Mutating a minibinder against a rhodanese-like protein

The target is a rhodanese-like domain-containing protein from Phaeodactylibacter.

Target sequence: MLPYRALSADLFLVELALTQDAVLLDVRTAKELSDAPPLEGAEHLDYLDDDFDVALDSMDVMRPYFIYDDGGRRALLAVQKMARAGFLQLAYLVGGQAALKREGLMD

Starting binder sequence: DNYLEERLKAMTDKQRRFLFKILDRLEEKIQRALSNKEEEDEEEEEEEEEEEEEEEEEEEADQNMSEEELKKLLKLVQKIKEMLKKLMQ

Folding the sequences together gives this model.
């Protein structure tokens, strides 16, 4: 079992706010970012980009990462890849930004 | 715990109020989940042998937490709300 947590919208936001040195990672495409802005403070790394795996090599595996996309599926796949690459503290947002919208936690 | 208090103190007033609102919603969701689990225990008799094996693609958030885990999370959420109330006075 890979070491990551699947978080609901409320818990994702709470843990993100309370976690020291956290990285919020938007894994949507560049097109999606231009159509809908990322969550405040998010860094972007397109999961579908050919260089995604290479980009992980430059990232600090010791930091906690909170990963999201639009619907949750790419975020899950990204976090699984990151876990295999040695990242130690991983969580993703179940249901993605769509879940945040349904819960009234973003616009 | 010193991390938590320092983190909360470092937030703006707006950030703390937003966090309190989220925690309030989370507390309600946890309490509902605990209530549902108590109901299941009461009339349990087991009818849930049909959980499928879909774990490869998606996992249910939070929803798979045991009753004990939910109670621990509830206590943590309530503790943080109390700390925020002191800072928001």
């Amino acid at each position: 079992m890979l070491p990551y947590r699947a978080l609901s919208a409320d818990l994702f936001l709470v843990e993100l706010a309370l976690t020291q040195d956290a990285v919020l990672l938007d894994v949507r495409t560049a097109k999606e970012l231009s159509d809908a802005p990322p969550l405040e403070g998010a860094e972007h790394l397109d999961y579908l980009d050919d260089d995604f795996d290479v980009a992980l090599d430059s990232m600090d595996v010791m930091r906690p990462y909170f990963i999201y996309d639009d619907g949750g599926r790419r975020a899950l796949l990204a976090v699984q890849k990151m876990a295999r690459a040695g990242f130690l503290q991983l969580a993703y947002l179940v249901g993605g930004q769509a879940a945040l919208k349904r819960e009234g936690l973003m616009d | 715990d010193n991390y938590l208090e320092e983190r909360l103190k470092a937030m703006t007033d707006k950030q703390r109020r937003f966090l309190f609102k989220i925690l309030d919603r989370l507390e309600e969701k946890i309490q509902r989940a605990l209530s549902n689990k108590e109901e299941e225990d009461e009339e349990e008799e087991e009818e849930e042998e049909e959980e499928e094996e879909e774990e490869e693609e998606e996992e249910e958030a939070d929803q798979n937490m045991s009753e004990e885990e939910l109670k621990k999370l509830l206590k943590l959420v309530q503790k943080i709300k109390e700390m925020l109330k002191k800072l928001m006075q």

Every structure and binding effect described here is a computed prediction, and none has been measured.

The first candidate, E58→G + A61→E in the binder's acidic loop, is predicted to bind better. A61 rested against target L7, S8 and V94. The glutamate keeps L7, forms a salt bridge with target R5 and makes a backbone hydrogen bond to target A6, while binder E60 settles against target S8 and V94. Position 58, previously free, only grazes target Y92 and V94. The new bonds plausibly anchor the loop, though glycine's flexibility may also help. Both mutations are carried forward.

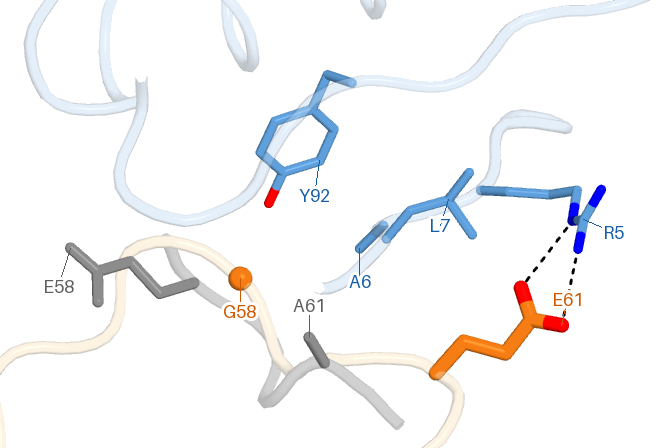
E58→G + A61→E near target R5, A6, L7 and Y92, with the old binder overlaid on the new pose, old side chains gray, new ones orange and target residues blue. Throughout, dashed lines are the polar contacts of just the one model drawn; the text counts only contacts that most of the models share.

Next, E57→G leaves predicted binding about the same. Either residue only brushes target L76 and Y92, so this loop side chain seems to contribute little. E57 stays.

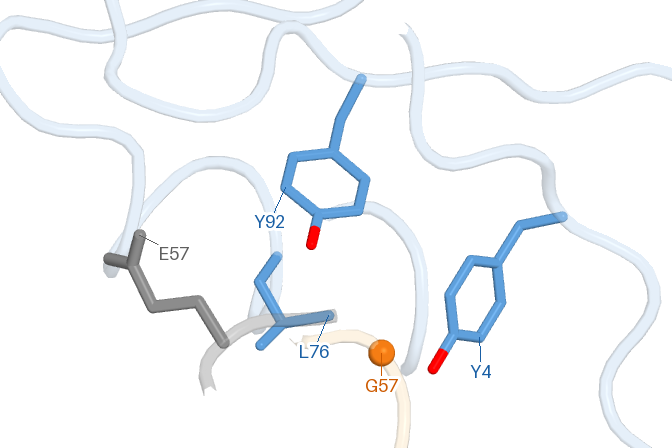
E57→G near target Y4, L76 and Y92, with the old binder overlaid.

For D62→Y, the predicted effect is negative. The tyrosine keeps the aspartate's hydrogen bond to target S8 and also leans against it. However, binder E60 leaves target S8 and V94, and binder E61 loses its salt bridge. The bulky ring may crowd its loop neighbors out of place.

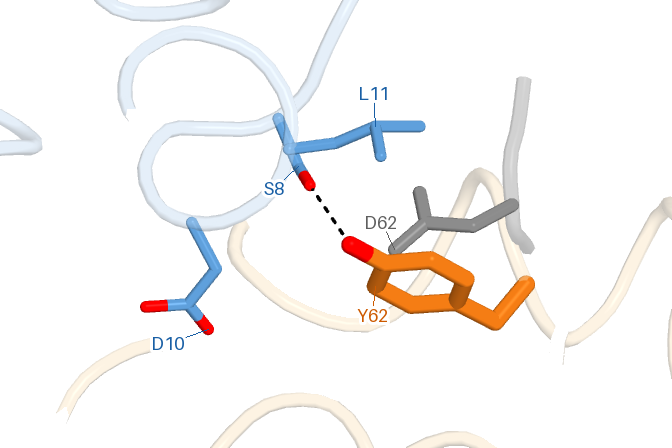
D62→Y beside target S8, D10 and L11.

The candidate E60→L is predicted to bind worse than the best design so far. Whereas the glutamate lay against target S8 and V94, the leucine only skims target M1. The binder shifts, and its E61 loses target R5, A6 and L7. Position 60 appears to help seat the loop, a job that a more hydrophobic side chain does not take over.

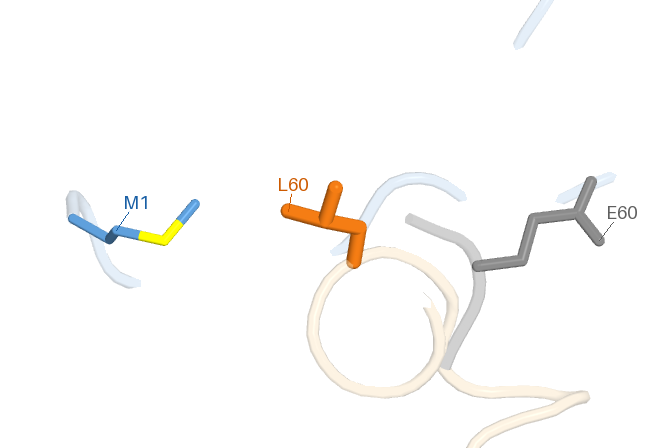
E60→L near target M1, with the old binder overlaid.

With E61→Q, predicted binding worsens. Glutamine is about the size of glutamate but uncharged, and it holds none of the contacts with target R5, A6 and L7. This suggests that attraction to the arginine keeps the loop where its backbone can pair with the target's.

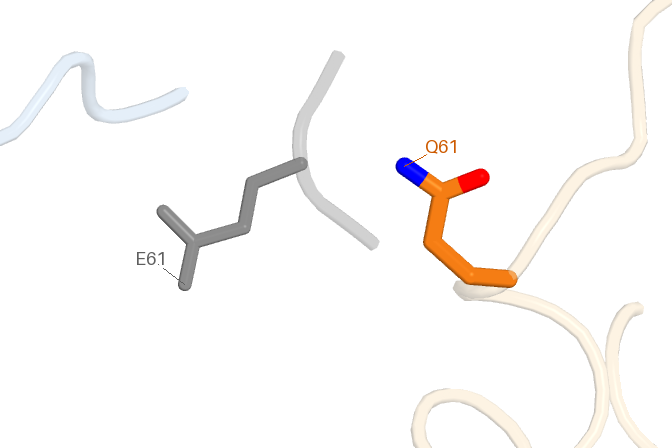
E61→Q with the old binder overlaid and no target residue close enough to draw.

L8→R + E60→T has a strongly negative predicted effect. Binder L8, in helix 1, had only glancing contact with target L18, while binder E60 lay against target S8 and V94. The mutant cannot be placed reliably on the target, so there are no new contacts to interpret, and neither mutation can be singled out.

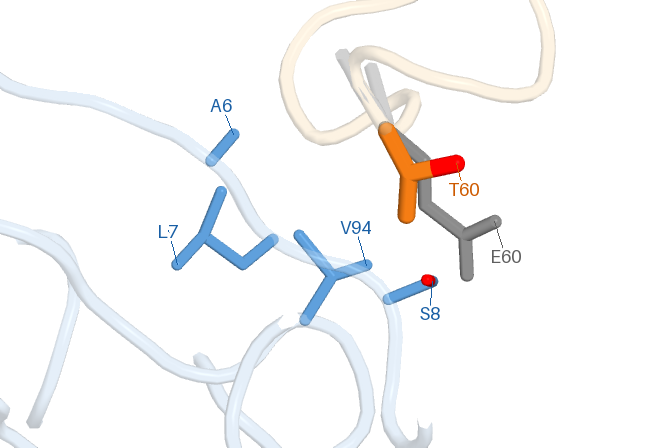
E60→T with target A6, L7, S8 and V94.

In helix 2, L23→D is predicted to bind far worse. The leucine sat against target V14, which the aspartate hardly reaches. A short, charged side chain is a poor partner for valine, and the likely cost is lost hydrophobic contact together with a charge partly shielded from water.

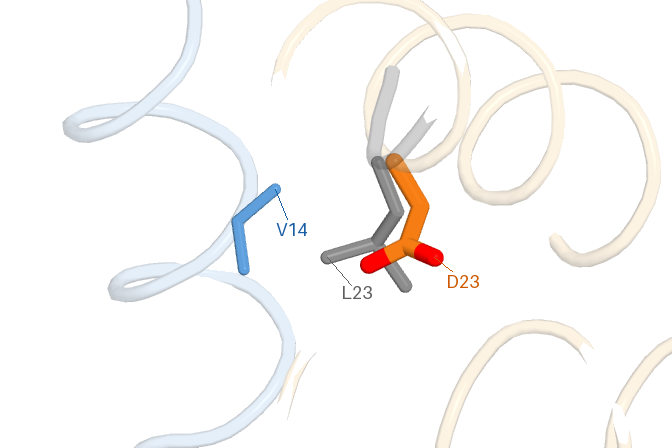
L23→D opposite target V14.

Also in helix 2, R25→H is predicted to bind far better. The arginine formed salt bridges with target D10 and E103, bonded to the E103 backbone and touched target L105. The histidine hydrogen-bonds to D10 and nestles against all three. Binder R7 also gains hydrogen bonds to the backbone of target L18 and T19, and binder F18 reaches target M106. A compact polar ring may let both helices sit more snugly, outweighing the lost salt bridges. This becomes the best design so far.

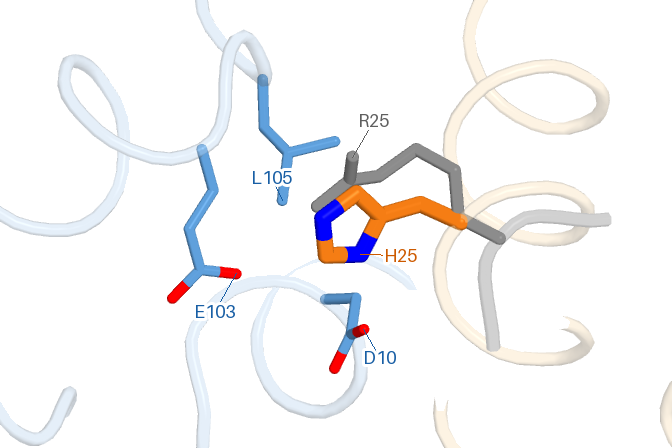
R25→H among target D10, E103 and L105.

H25→R + L26→K makes predicted binding far worse. Both original residues, in helix 2, lay against target D10, and the mutant has no dependable position on the target. The reversal undoes the preceding gain, but the earlier design with R25 still had a defined interface. The lysine therefore seems to do additional harm, despite the acidic residue nearby.

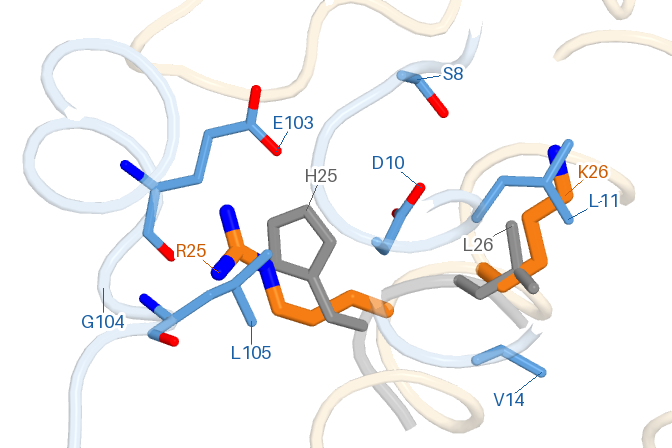
H25→R + L26→K overlaid on the earlier pose, near target D10, L11, V14, E103 and L105.

For L8→A + L26→M, the predicted effect is large and negative. The alanine gives up a faint contact with target L18, while the methionine keeps target D10 and adds V14. Binder Y3 and L19 gain contacts, but binder R7 loses its bond to target L18, binder K29 its bond to target S8, and binder F18 its contact with target M106. These mixed changes do not clearly explain so large a drop.

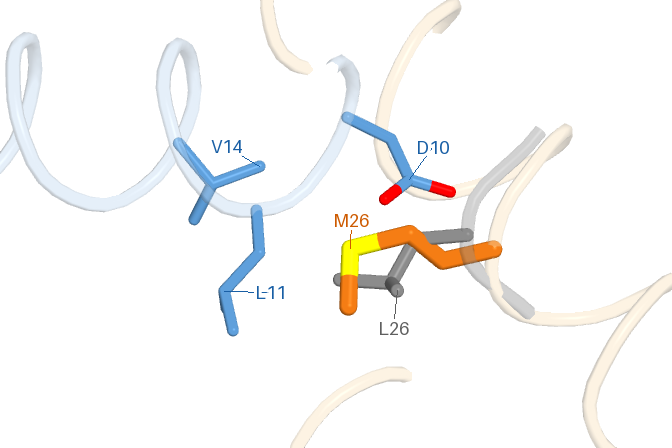
L26→M beside target D10, L11 and V14.

F18→L + I22→A is predicted to bind about as well as the best design so far. Both smaller helix 2 residues still meet target L13, but position 18 loses target M106 and D107, and position 22 loses target D10 and V14. New contacts may compensate, including binder L19 with target A17 and binder K21 with target L105. The pair is not kept.

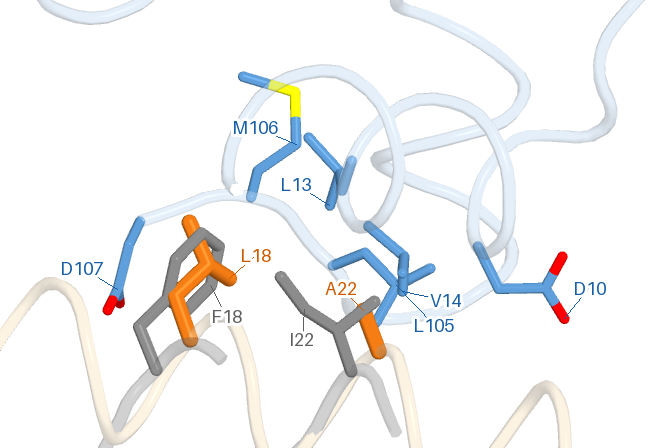
F18→L + I22→A facing target D10, L13, V14, L105, M106 and D107.

The combination L23→F + E60→L is predicted to bind far worse. The phenylalanine still meets target V14, but position 60 lets go of the target and the binder moves, separating its M11 from target A17 and its F18 from target M106. E60→L alone also displaced the binder, so it probably contributes. The phenylalanine's share is unknown.

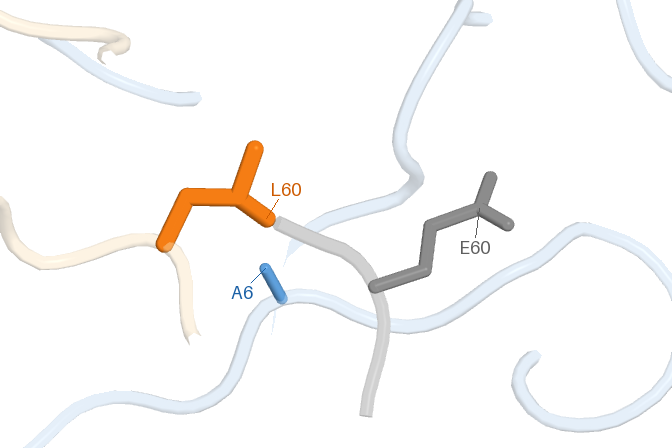
E60→L near target A6, with the old binder overlaid.

H25→Y has a negative predicted effect. The tyrosine still lies against target D10, E103 and L105, but its hydrogen bond goes to E103 instead of D10. A ring alone is apparently insufficient: histidine's smaller size and its bond to D10 may both matter.

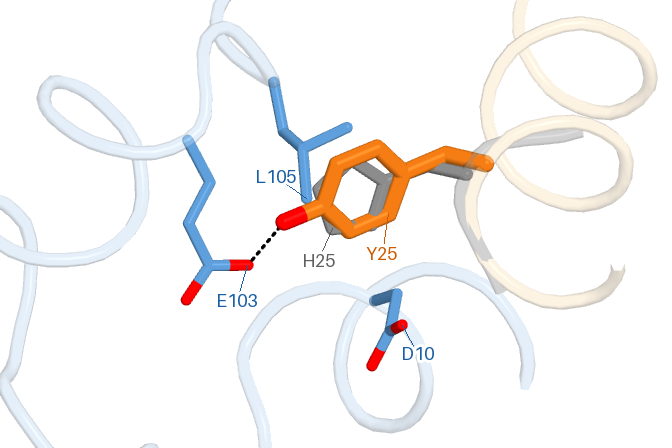
H25→Y among target D10, E103 and L105.

Back in the loop, E59→N is essentially neutral for predicted binding. Both residues graze target A6, and the asparagine also brushes target V94. With no salt bridge to lose, the charge seems dispensable. The mutation is not kept.

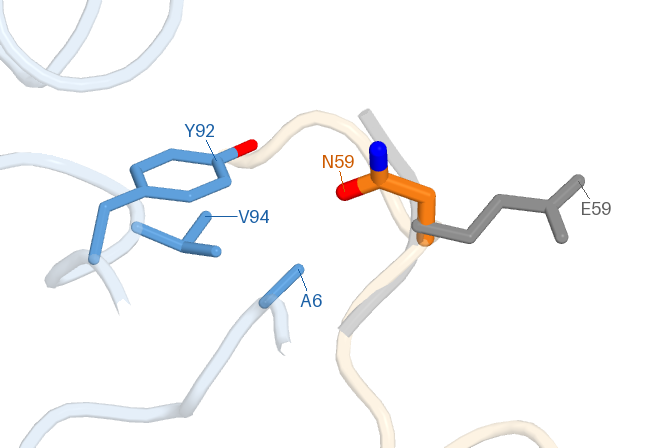
E59→N near target A6, Y92 and V94.

E57→G, now made in the design containing H25, brings no appreciable predicted change. Neither residue holds a lasting contact with the target, and E57 again stays.

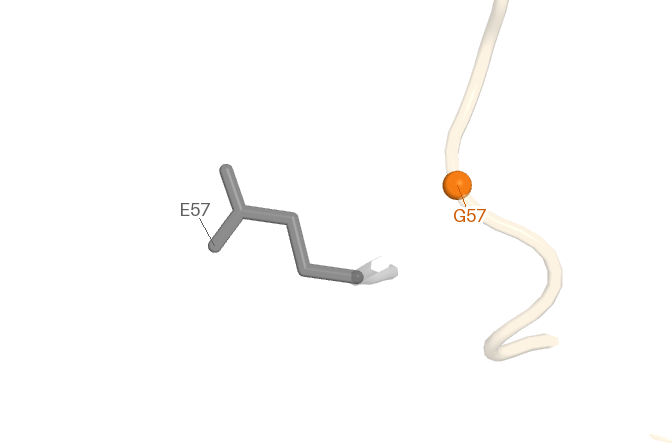
E57→G with the old binder overlaid and no target residue within drawing range.

Its loop neighbor's mutation, E56→G, leaves predicted binding much as it was and is not kept. Neither residue engages the target. Binder R7 loses its bonds to target L18 and T19 at no evident cost, which suggests that these two bonds are not decisive.

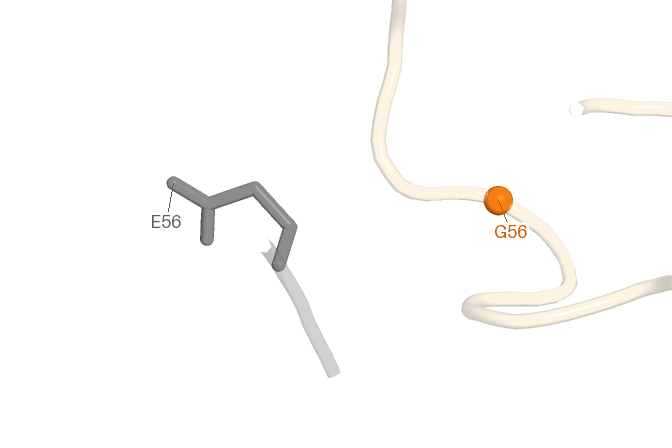
E56→G with the old binder overlaid and no target residue near enough to show.

The best design overall carries R25→H + E58→G + A61→E. It is predicted to bind far better than the starting design, and its interface is modelled with confidence.

Final binder sequence: DNYLEERLKAMTDKQRRFLFKILDHLEEKIQRALSNKEEEDEEEEEEEEEEEEEEEEGEEEDQNMSEEELKKLLKLVQKIKEMLKKLMQ

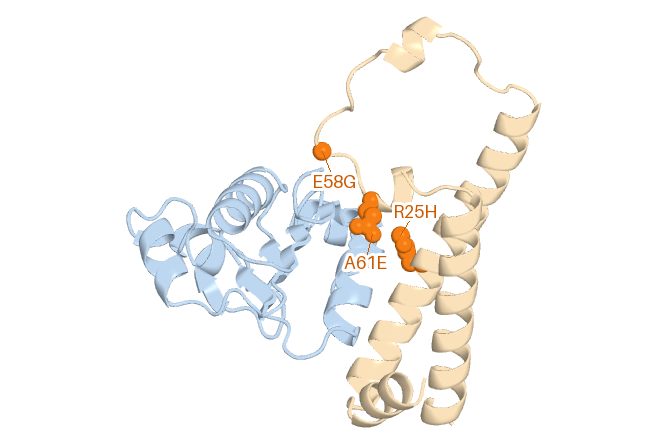
The final complex, with the target pale blue, the binder pale orange and the side chains changed by R25→H + E58→G + A61→E as orange spheres.

The predictions favor a binder that covers target L13, V14, A17 and L18 with hydrophobic side chains, here binder L4, M11, F18, L19, I22 and L23. Binder positions 18 and 22 tolerate shrinking together, whereas 23 and 26 are best left as leucine. At binder position 25, histidine is favored over arginine and tyrosine, fitting against target D10, E103 and L105 while hydrogen-bonding to D10.

In the binder's loop, the predictions favor glutamate at 60 against target S8 and V94, glutamate at 61 paired with target R5, and a small aspartate at 62 bonded to target S8. Binder positions 56, 57 and 59 are indifferent to the mutations tried. The changes to avoid are a charge at 23 or 26, leucine at 60, loss of the negative charge at 61, and a bulky ring at 62.